# Exploring a minibinder interface with a Myb-like domain

The target is the Myb-like domain of Myb/SANT-like DNA-binding domain-containing protein 4 from Xenopus tropicalis.

Target sequence: LKRKRKSNFSVQETQTLLKEIKKRRDIIFSKQLNTTINEMKRKAWEEIAECVNALGEGEQRTGTEVKRRYLDWR

Starting binder sequence: HLSESERERLRRRIISGLRELKSIFSKYLPGSQYPNLIETIAEHFEDIGDAGVVRHFLKSFERAISKNPKGYAKFREVARRIRDLIRRLQ

Here is the predicted structure of the unmutated complex.
Amino acid sequence: LKRKRKSNFSVQETQTLLKEIKKRRDIIFSKQLNTTINEMKRKAWEEIAECVNALGEGEQRTGTEVKRRYLDWR
Amino acid sequence: HLSESERERLRRRIISGLRELKSIFSKYLPGSQYPNLIETIAEHFEDIGDAGVVRHFLKSFERAISKNPKGYAKFREVARRIRDLIRRLQ
């Protein structure tokens, strides 16, 4: 078992991340608090991770990992 | 407490500063991916309004341009202005 080291997003991965967030901004930045919206947010982050992963070489990231990295920037 | 028109003016000045950074990177690091990234971040800030992303990426831009002394000097002047504008928004 090895400790997971987070690598920085490449420039291209960052561009894709921000563009895919923009496409889903109504869900991601919704202030509503219910199970349906929370599930939609989770799925949105998974879709974003899939787009980012499709570009990258090496590390694959989950929706949770991508979300966490973006929130850390803020 | 800032009015909405004052906040809008500050936001526009931040976007203008980011476009100055795009020009600096286009000139001093031609062919790099940074001009496109800077534009994407400017668009993100215009759409979402979260200055934290801008502030975070100024660090990455600084590291990238620091290898070019002339570009770095111009970068530092613009970046300081952007940081001051962000501080006023918060």
């Amino acid at each position: 078992l090895k400790r997971k080291r987070k690598s920085n997003f490449s420039v291209q991965e960052t561009q894709t991340l921000l563009k895919e967030i923009k496409k889903r901004r109504d869900i991601i930045f919704s202030k509503q608090l219910n199970t349906t919206i929370n599930e939609m947010k989770r799925k949105a982050w998974e879709e974003i991770a899939e787009c980012v992963n499709a570009l990258g070489e090496g590390e694959q990231r989950t929706g949770t990992e991508v979300k966490r990295r973006y929130l850390d920037w803020r | 407490h800032l009015s909405e028109s004052e906040r809008e003016r500050l936001r526009r000045r931040i976007i203008s500063g980011l476009r100055e950074l795009k020009s600096i990177f286009s000139k001093y690091l031609p062919g790099s991916q940074y001009p496109n990234l800077i534009e994407t971040i400017a668009e993100h800030f215009e759409d979402i309004g979260d200055a934290g992303v801008v502030r975070h990426f100024l660090k990455s831009f600084e590291r990238a341009i620091s290898k070019n002394p002339k570009g770095y000097a111009k970068f530092r002047e613009v970046a300081r202005r952007i940081r001051d504008l962000i501080r006023r928004l918060q």

All structures and binding outcomes here are computational predictions, and none has been measured.

## Design 1: I41Y/D47E

In binder helix 2, Ile41 grazes target Leu18, while Asp47 forms a salt bridge with target Lys22. Predicted binding is severely impaired. No reliable pose emerges, so contacts cannot explain the loss, and neither substitution can be singled out. The starting binder remains the parent.

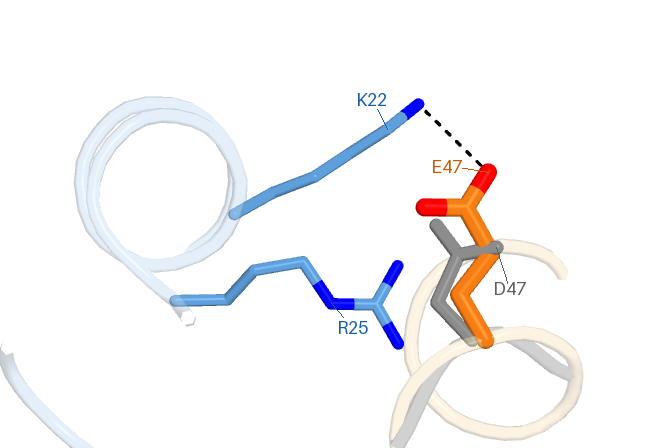
D47E beside target Lys22 and Arg25, with the old side chain gray, the new one orange and target residues blue. Only one of the repeated predictions is pictured each time, with dashes for its possible hydrogen bonds; the description keeps to bonds found in a majority of the models.

## Design 2: E77R

Glu77, in binder helix 4, makes no lasting target contact. Predicted binding by the E77R variant resembles that of the parent, which is retained. Arginine finds no steady partner either, probably explaining why the charge reversal matters so little.

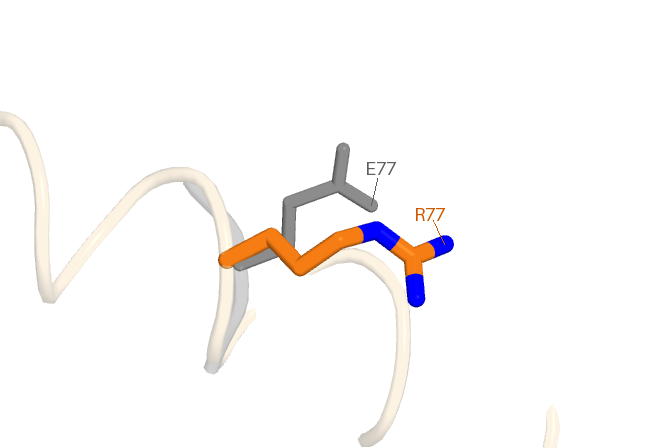
E77R, with no target residue near enough to draw.

## Design 3: F57L

Phe57, in binder helix 3, rests against target Thr14 and Trp73. Taken alone, F57L is expected to bind about as tightly as the parent. Leucine keeps both contacts, suggesting that an aromatic ring is unnecessary here. The parent stays.

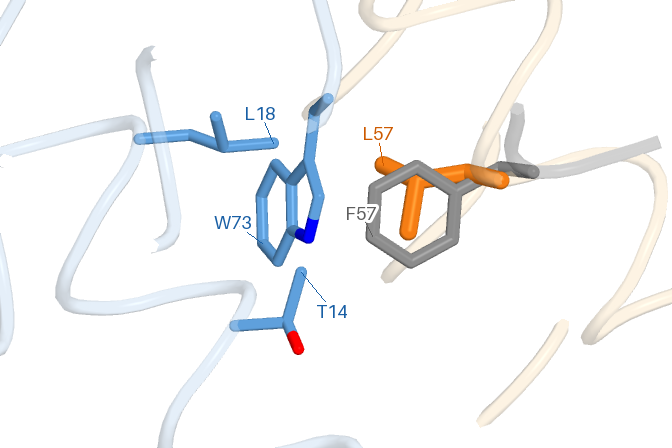
F57L beside target Thr14, Leu18 and Trp73.

## Design 4: A73R

Binder Ala73, in helix 4, has no stable contact with the target. With A73R installed, the design is predicted to be an equivalent binder, and it is set aside. Arginine also stays unengaged, consistent with this helix lying outside the interface.

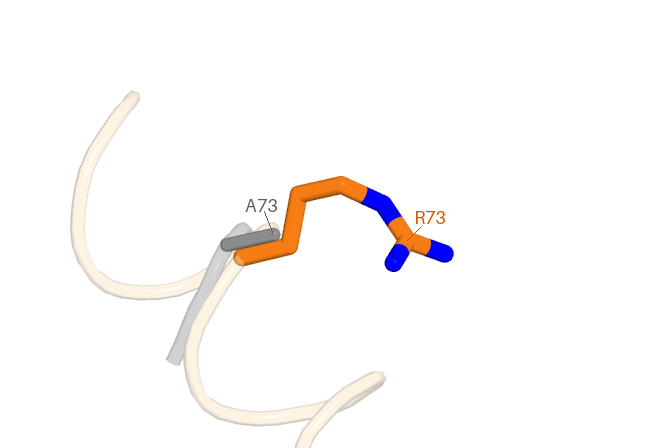
A73R, with no target residue close enough to show.

## Design 5: I48W/F57Q

Ile48, in binder helix 2, meets target Arg25 and Phe29, while binder Phe57 meets target Thr14 and Trp73. The pair leaves the predicted interaction about as strong as before. Tryptophan keeps isoleucine's partners, but glutamine only brushes phenylalanine's. New packing, including binder Val53 against target Trp73, may compensate. Neither substitution is kept.

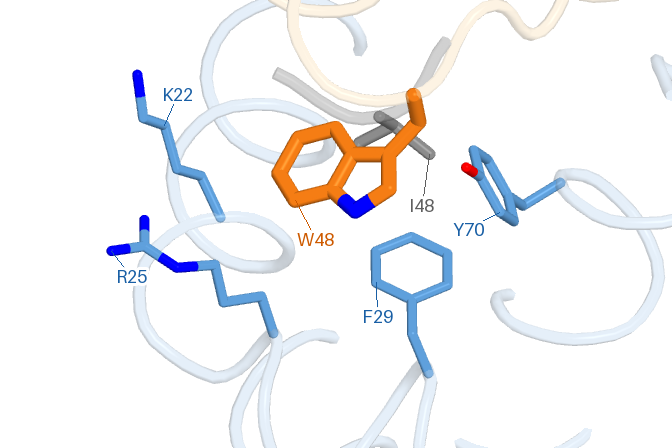
I48W among target Lys22, Arg25, Phe29 and Tyr70.

## Design 6: H44A

His44, in binder helix 2, lies against target Leu18 and Tyr70 and hydrogen-bonds to the latter. Binding-wise, the H44A variant is predicted to be impaired, and it is dropped. Alanine scarcely reaches Leu18. Binder Asp50 picks up a hydrogen bond to Tyr70, so lost ring packing is the likelier cost.

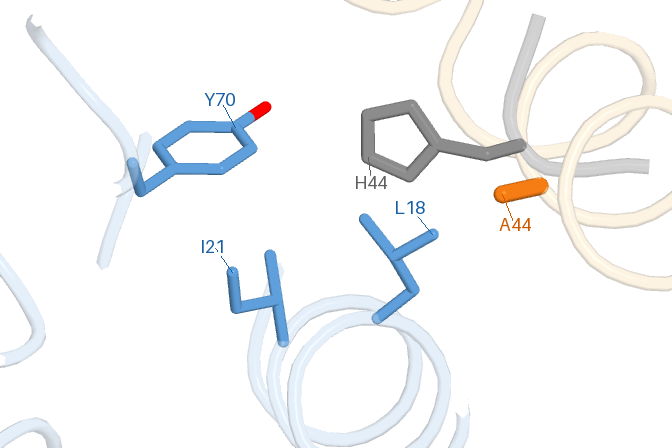
H44A beside target Leu18, Ile21 and Tyr70.

## Design 7: T40V/P69E

Thr40, in binder helix 2, touches target Gln15, Leu18 and Lys19; Pro69, in binder helix 4, has no steady partner. Computed binding resembles that of the parent, which stays. Valine preserves all three contacts, probably because it is shaped like threonine, and Glu69 remains unengaged.

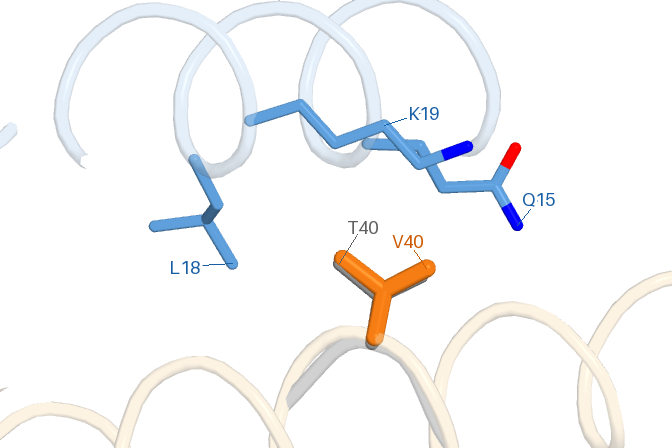
T40V beside target Gln15, Leu18 and Lys19.

## Design 8: I41L/H44W

Binder Ile41 skims target Leu18, and binder His44 engages target Leu18 and Tyr70. By prediction, this variant may well bind as tightly as the parent. Leu41 still only skims Leu18. Trp44 keeps histidine's packing partners and hydrogen-bonds to the Leu18 backbone in place of Tyr70, apparently an even trade. The parent is unchanged.

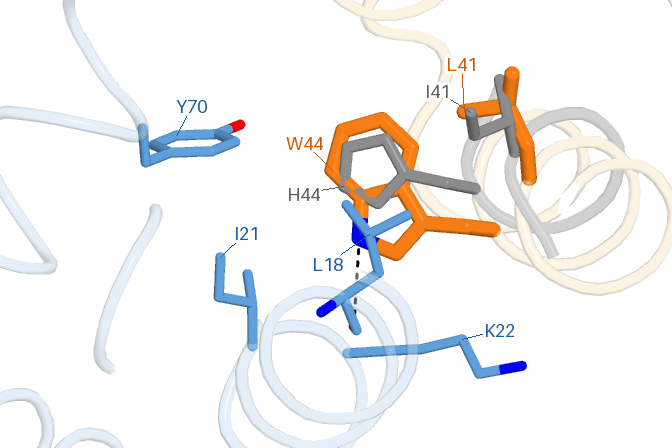
I41L/H44W near target Leu18, Ile21, Lys22 and Tyr70.

## Design 9: H44F/F57L

Binder His44 contacts target Leu18 and Tyr70, and binder Phe57 contacts target Thr14 and Trp73. With H44F/F57L installed, the design is predicted to be a superior binder and becomes the parent.

Phe44 spreads across target Leu18, Ile21, Lys22 and Tyr70, while binder Asp50 takes over the Tyr70 hydrogen bond. Leu57 keeps only Thr14, but binder Val53 gains Leu18 and Trp73. Since F57L alone is neutral, broader hydrophobic packing by Phe44 probably drives the gain, though the substitutions may cooperate.

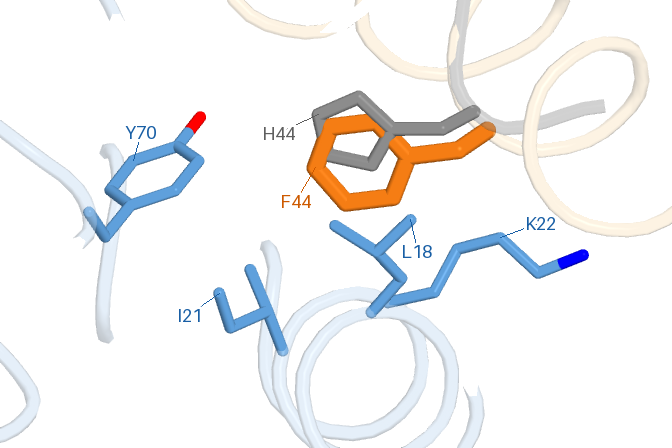
H44F among target Leu18, Ile21, Lys22 and Tyr70.

## Design 10: F44Y/D47N

Binder Phe44 covers that same patch, while binder Asp47 touches target Lys22 and now forms a salt bridge with target Arg25. These substitutions leave predicted binding essentially alone and are not kept. Tyr44 preserves the packing and hydrogen-bonds to target Tyr70. Asn47 replaces the salt bridge with hydrogen bonds to Arg25, so gains and losses may balance.

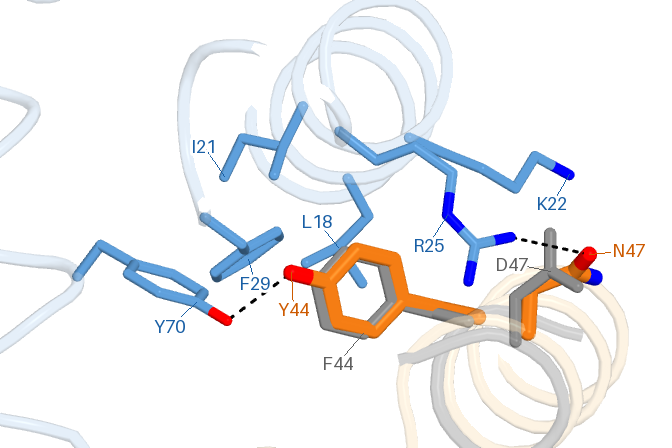
F44Y/D47N near target Leu18, Ile21, Lys22, Arg25, Phe29 and Tyr70.

## Design 11: Y34V/L37S

In binder helix 2, Tyr34 touches target Val11, and Leu37 spans target Val11, Thr14 and Gln15. Modelled binding is greatly impaired, and the parent stands. Val34 loses steady contact, Ser37 keeps only Gln15, and binder Gln33 and Thr40 also shed contacts. Shrinking both side chains probably unravels a hydrophobic patch, although their separate effects are unknown.

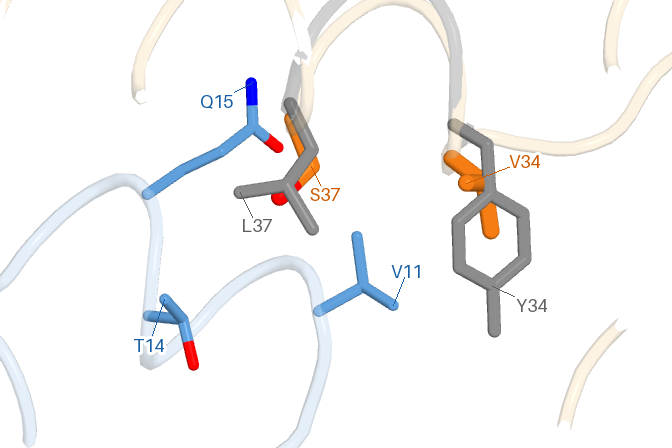
Y34V/L37S beside target Val11, Thr14 and Gln15.

## Design 12: I41L

Binder Ile41 makes only glancing contact with target Leu18. Predicted binding by the I41L variant surpasses that of the parent, so it is carried forward. Leucine settles against Leu18, while binder Val53 loses that contact. Branching farther from the backbone may improve the fit. Context seems to matter, since Leu41 gains no such packing alongside Trp44 and Phe57 in design 8.

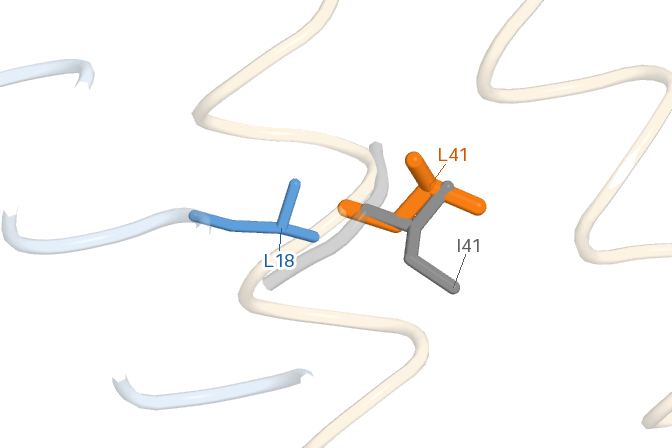
I41L beside target Leu18.

## Design 13: T40K

Binder Thr40 now hydrogen-bonds to target Gln15, besides packing against it, Leu18 and Lys19. Taken alone, T40K is expected to bind less tightly than the parent and is discarded. Lysine merely brushes Leu18, perhaps because target Lys19 and Lys22 repel its positive charge.

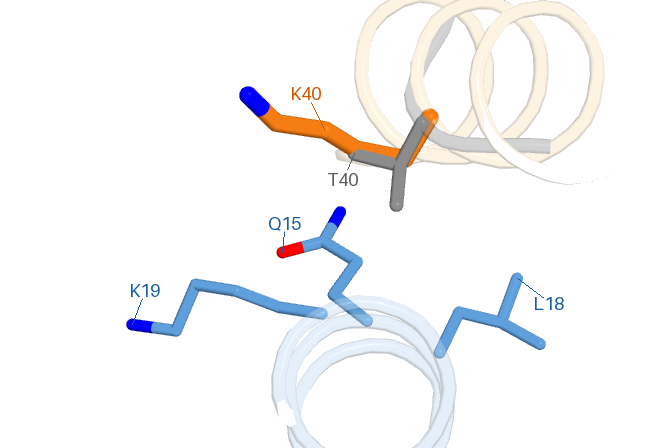
T40K beside target Gln15, Leu18 and Lys19.

## Design 14: Q33K

Gln33, in binder helix 2, leans on target Val11 and Gln12. With Q33K installed, the binder is predicted to be equivalent, and the parent stays. Lysine keeps both contacts, suggesting that its long hydrocarbon stem can supply similar packing.

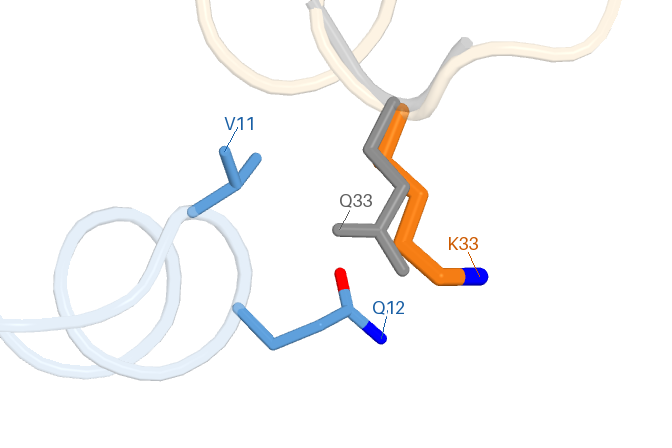
Q33K beside target Val11 and Gln12.

## Design 15: L41I/H56V

Binder Leu41 sits against target Leu18, while His56, in binder helix 3, both touches and hydrogen-bonds to target Trp73. The pair weakens the predicted interaction and is dropped. Ile41 hardly reaches Leu18, and Val56 keeps the packing without the hydrogen bond. Undoing design 12 could explain the loss, so valine's share is uncertain.

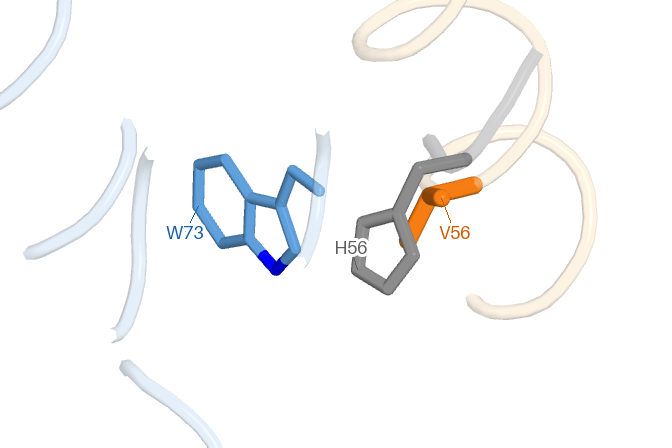
H56V beside target Trp73.

## Design 16: T40E

Binder Thr40 contacts target Gln15, Leu18 and Lys19. Binding-wise, the T40E variant is predicted to be about unchanged, and threonine is kept. Glutamate gives up Leu18 and the Gln15 hydrogen bond, but both it and binder Glu43 gain salt bridges with target Lys22. These plausibly offset the losses, as lysine at this position could not.

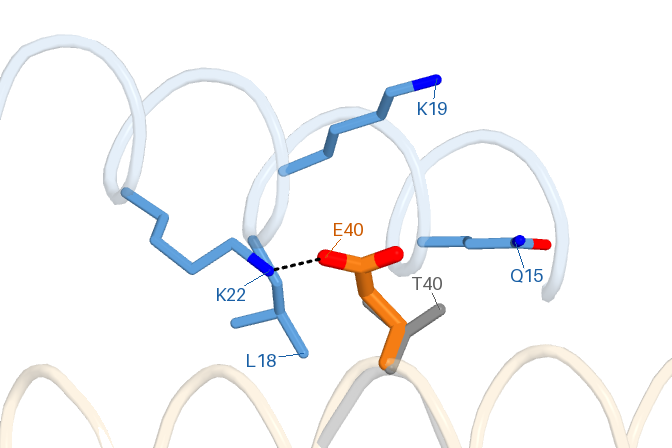
T40E among target Gln15, Leu18, Lys19 and Lys22.

## Design 17: I48L/H56V

Binder Ile48 rests on target Arg25 and Phe29, and binder His56 engages target Trp73. Predicted binding by this variant trails that of the parent, which is retained. Both replacements keep their packing partners, but the Trp73 hydrogen bond disappears. That is the likely cost, although H56V is never tested alone.

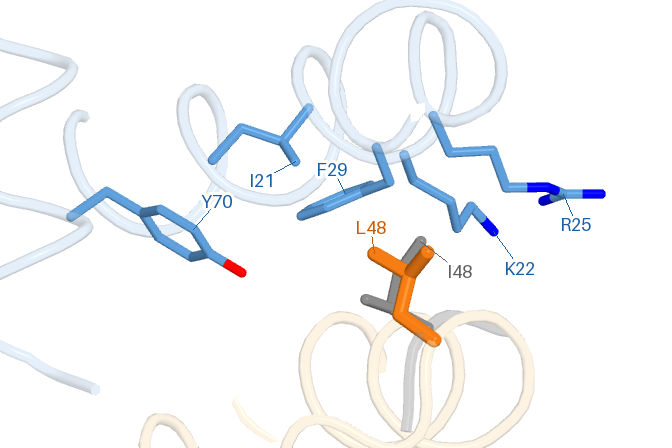
I48L among target Ile21, Lys22, Arg25, Phe29 and Tyr70.

## What the predictions favor

The best design carries I41L/H44F/F57L. Its interface is confidently modelled, and it is predicted to bind far better than the starting binder.

Final binder sequence: HLSESERERLRRRIISGLRELKSIFSKYLPGSQYPNLIETLAEFFEDIGDAGVVRHLLKSFERAISKNPKGYAKFREVARRIRDLIRRLQ

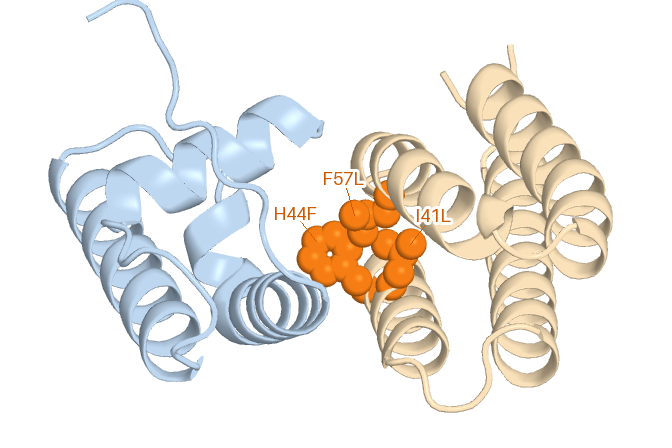
The final complex, with the target pale blue, the binder pale orange and the I41L/H44F/F57L side chains as orange spheres.

The predictions favor hydrophobic packing along binder helix 2. Tyr34 and Leu37 cover the region around target Val11, Leu41 meets target Leu18, and phenylalanine or tyrosine at position 44 covers target Leu18, Ile21 and Tyr70. Binder Ile48 extends this surface to target Phe29, and leucine suffices at binder position 57.

Polar contacts complete the interface. Binder Asp47 and the loop residue Asp50 pair with target Arg25 and Arg74, respectively, and the hydrogen bond from binder His56 to target Trp73 appears worth preserving. Binder position 40 accepts threonine, valine or glutamate, and position 33 accepts glutamine or lysine.

The predictions argue against lysine at binder position 40, alanine at 44, shrinking 34 and 37 together, the I41Y/D47E pair and both combinations containing H56V. The substitutions tried in helix 4 offer no predicted benefit.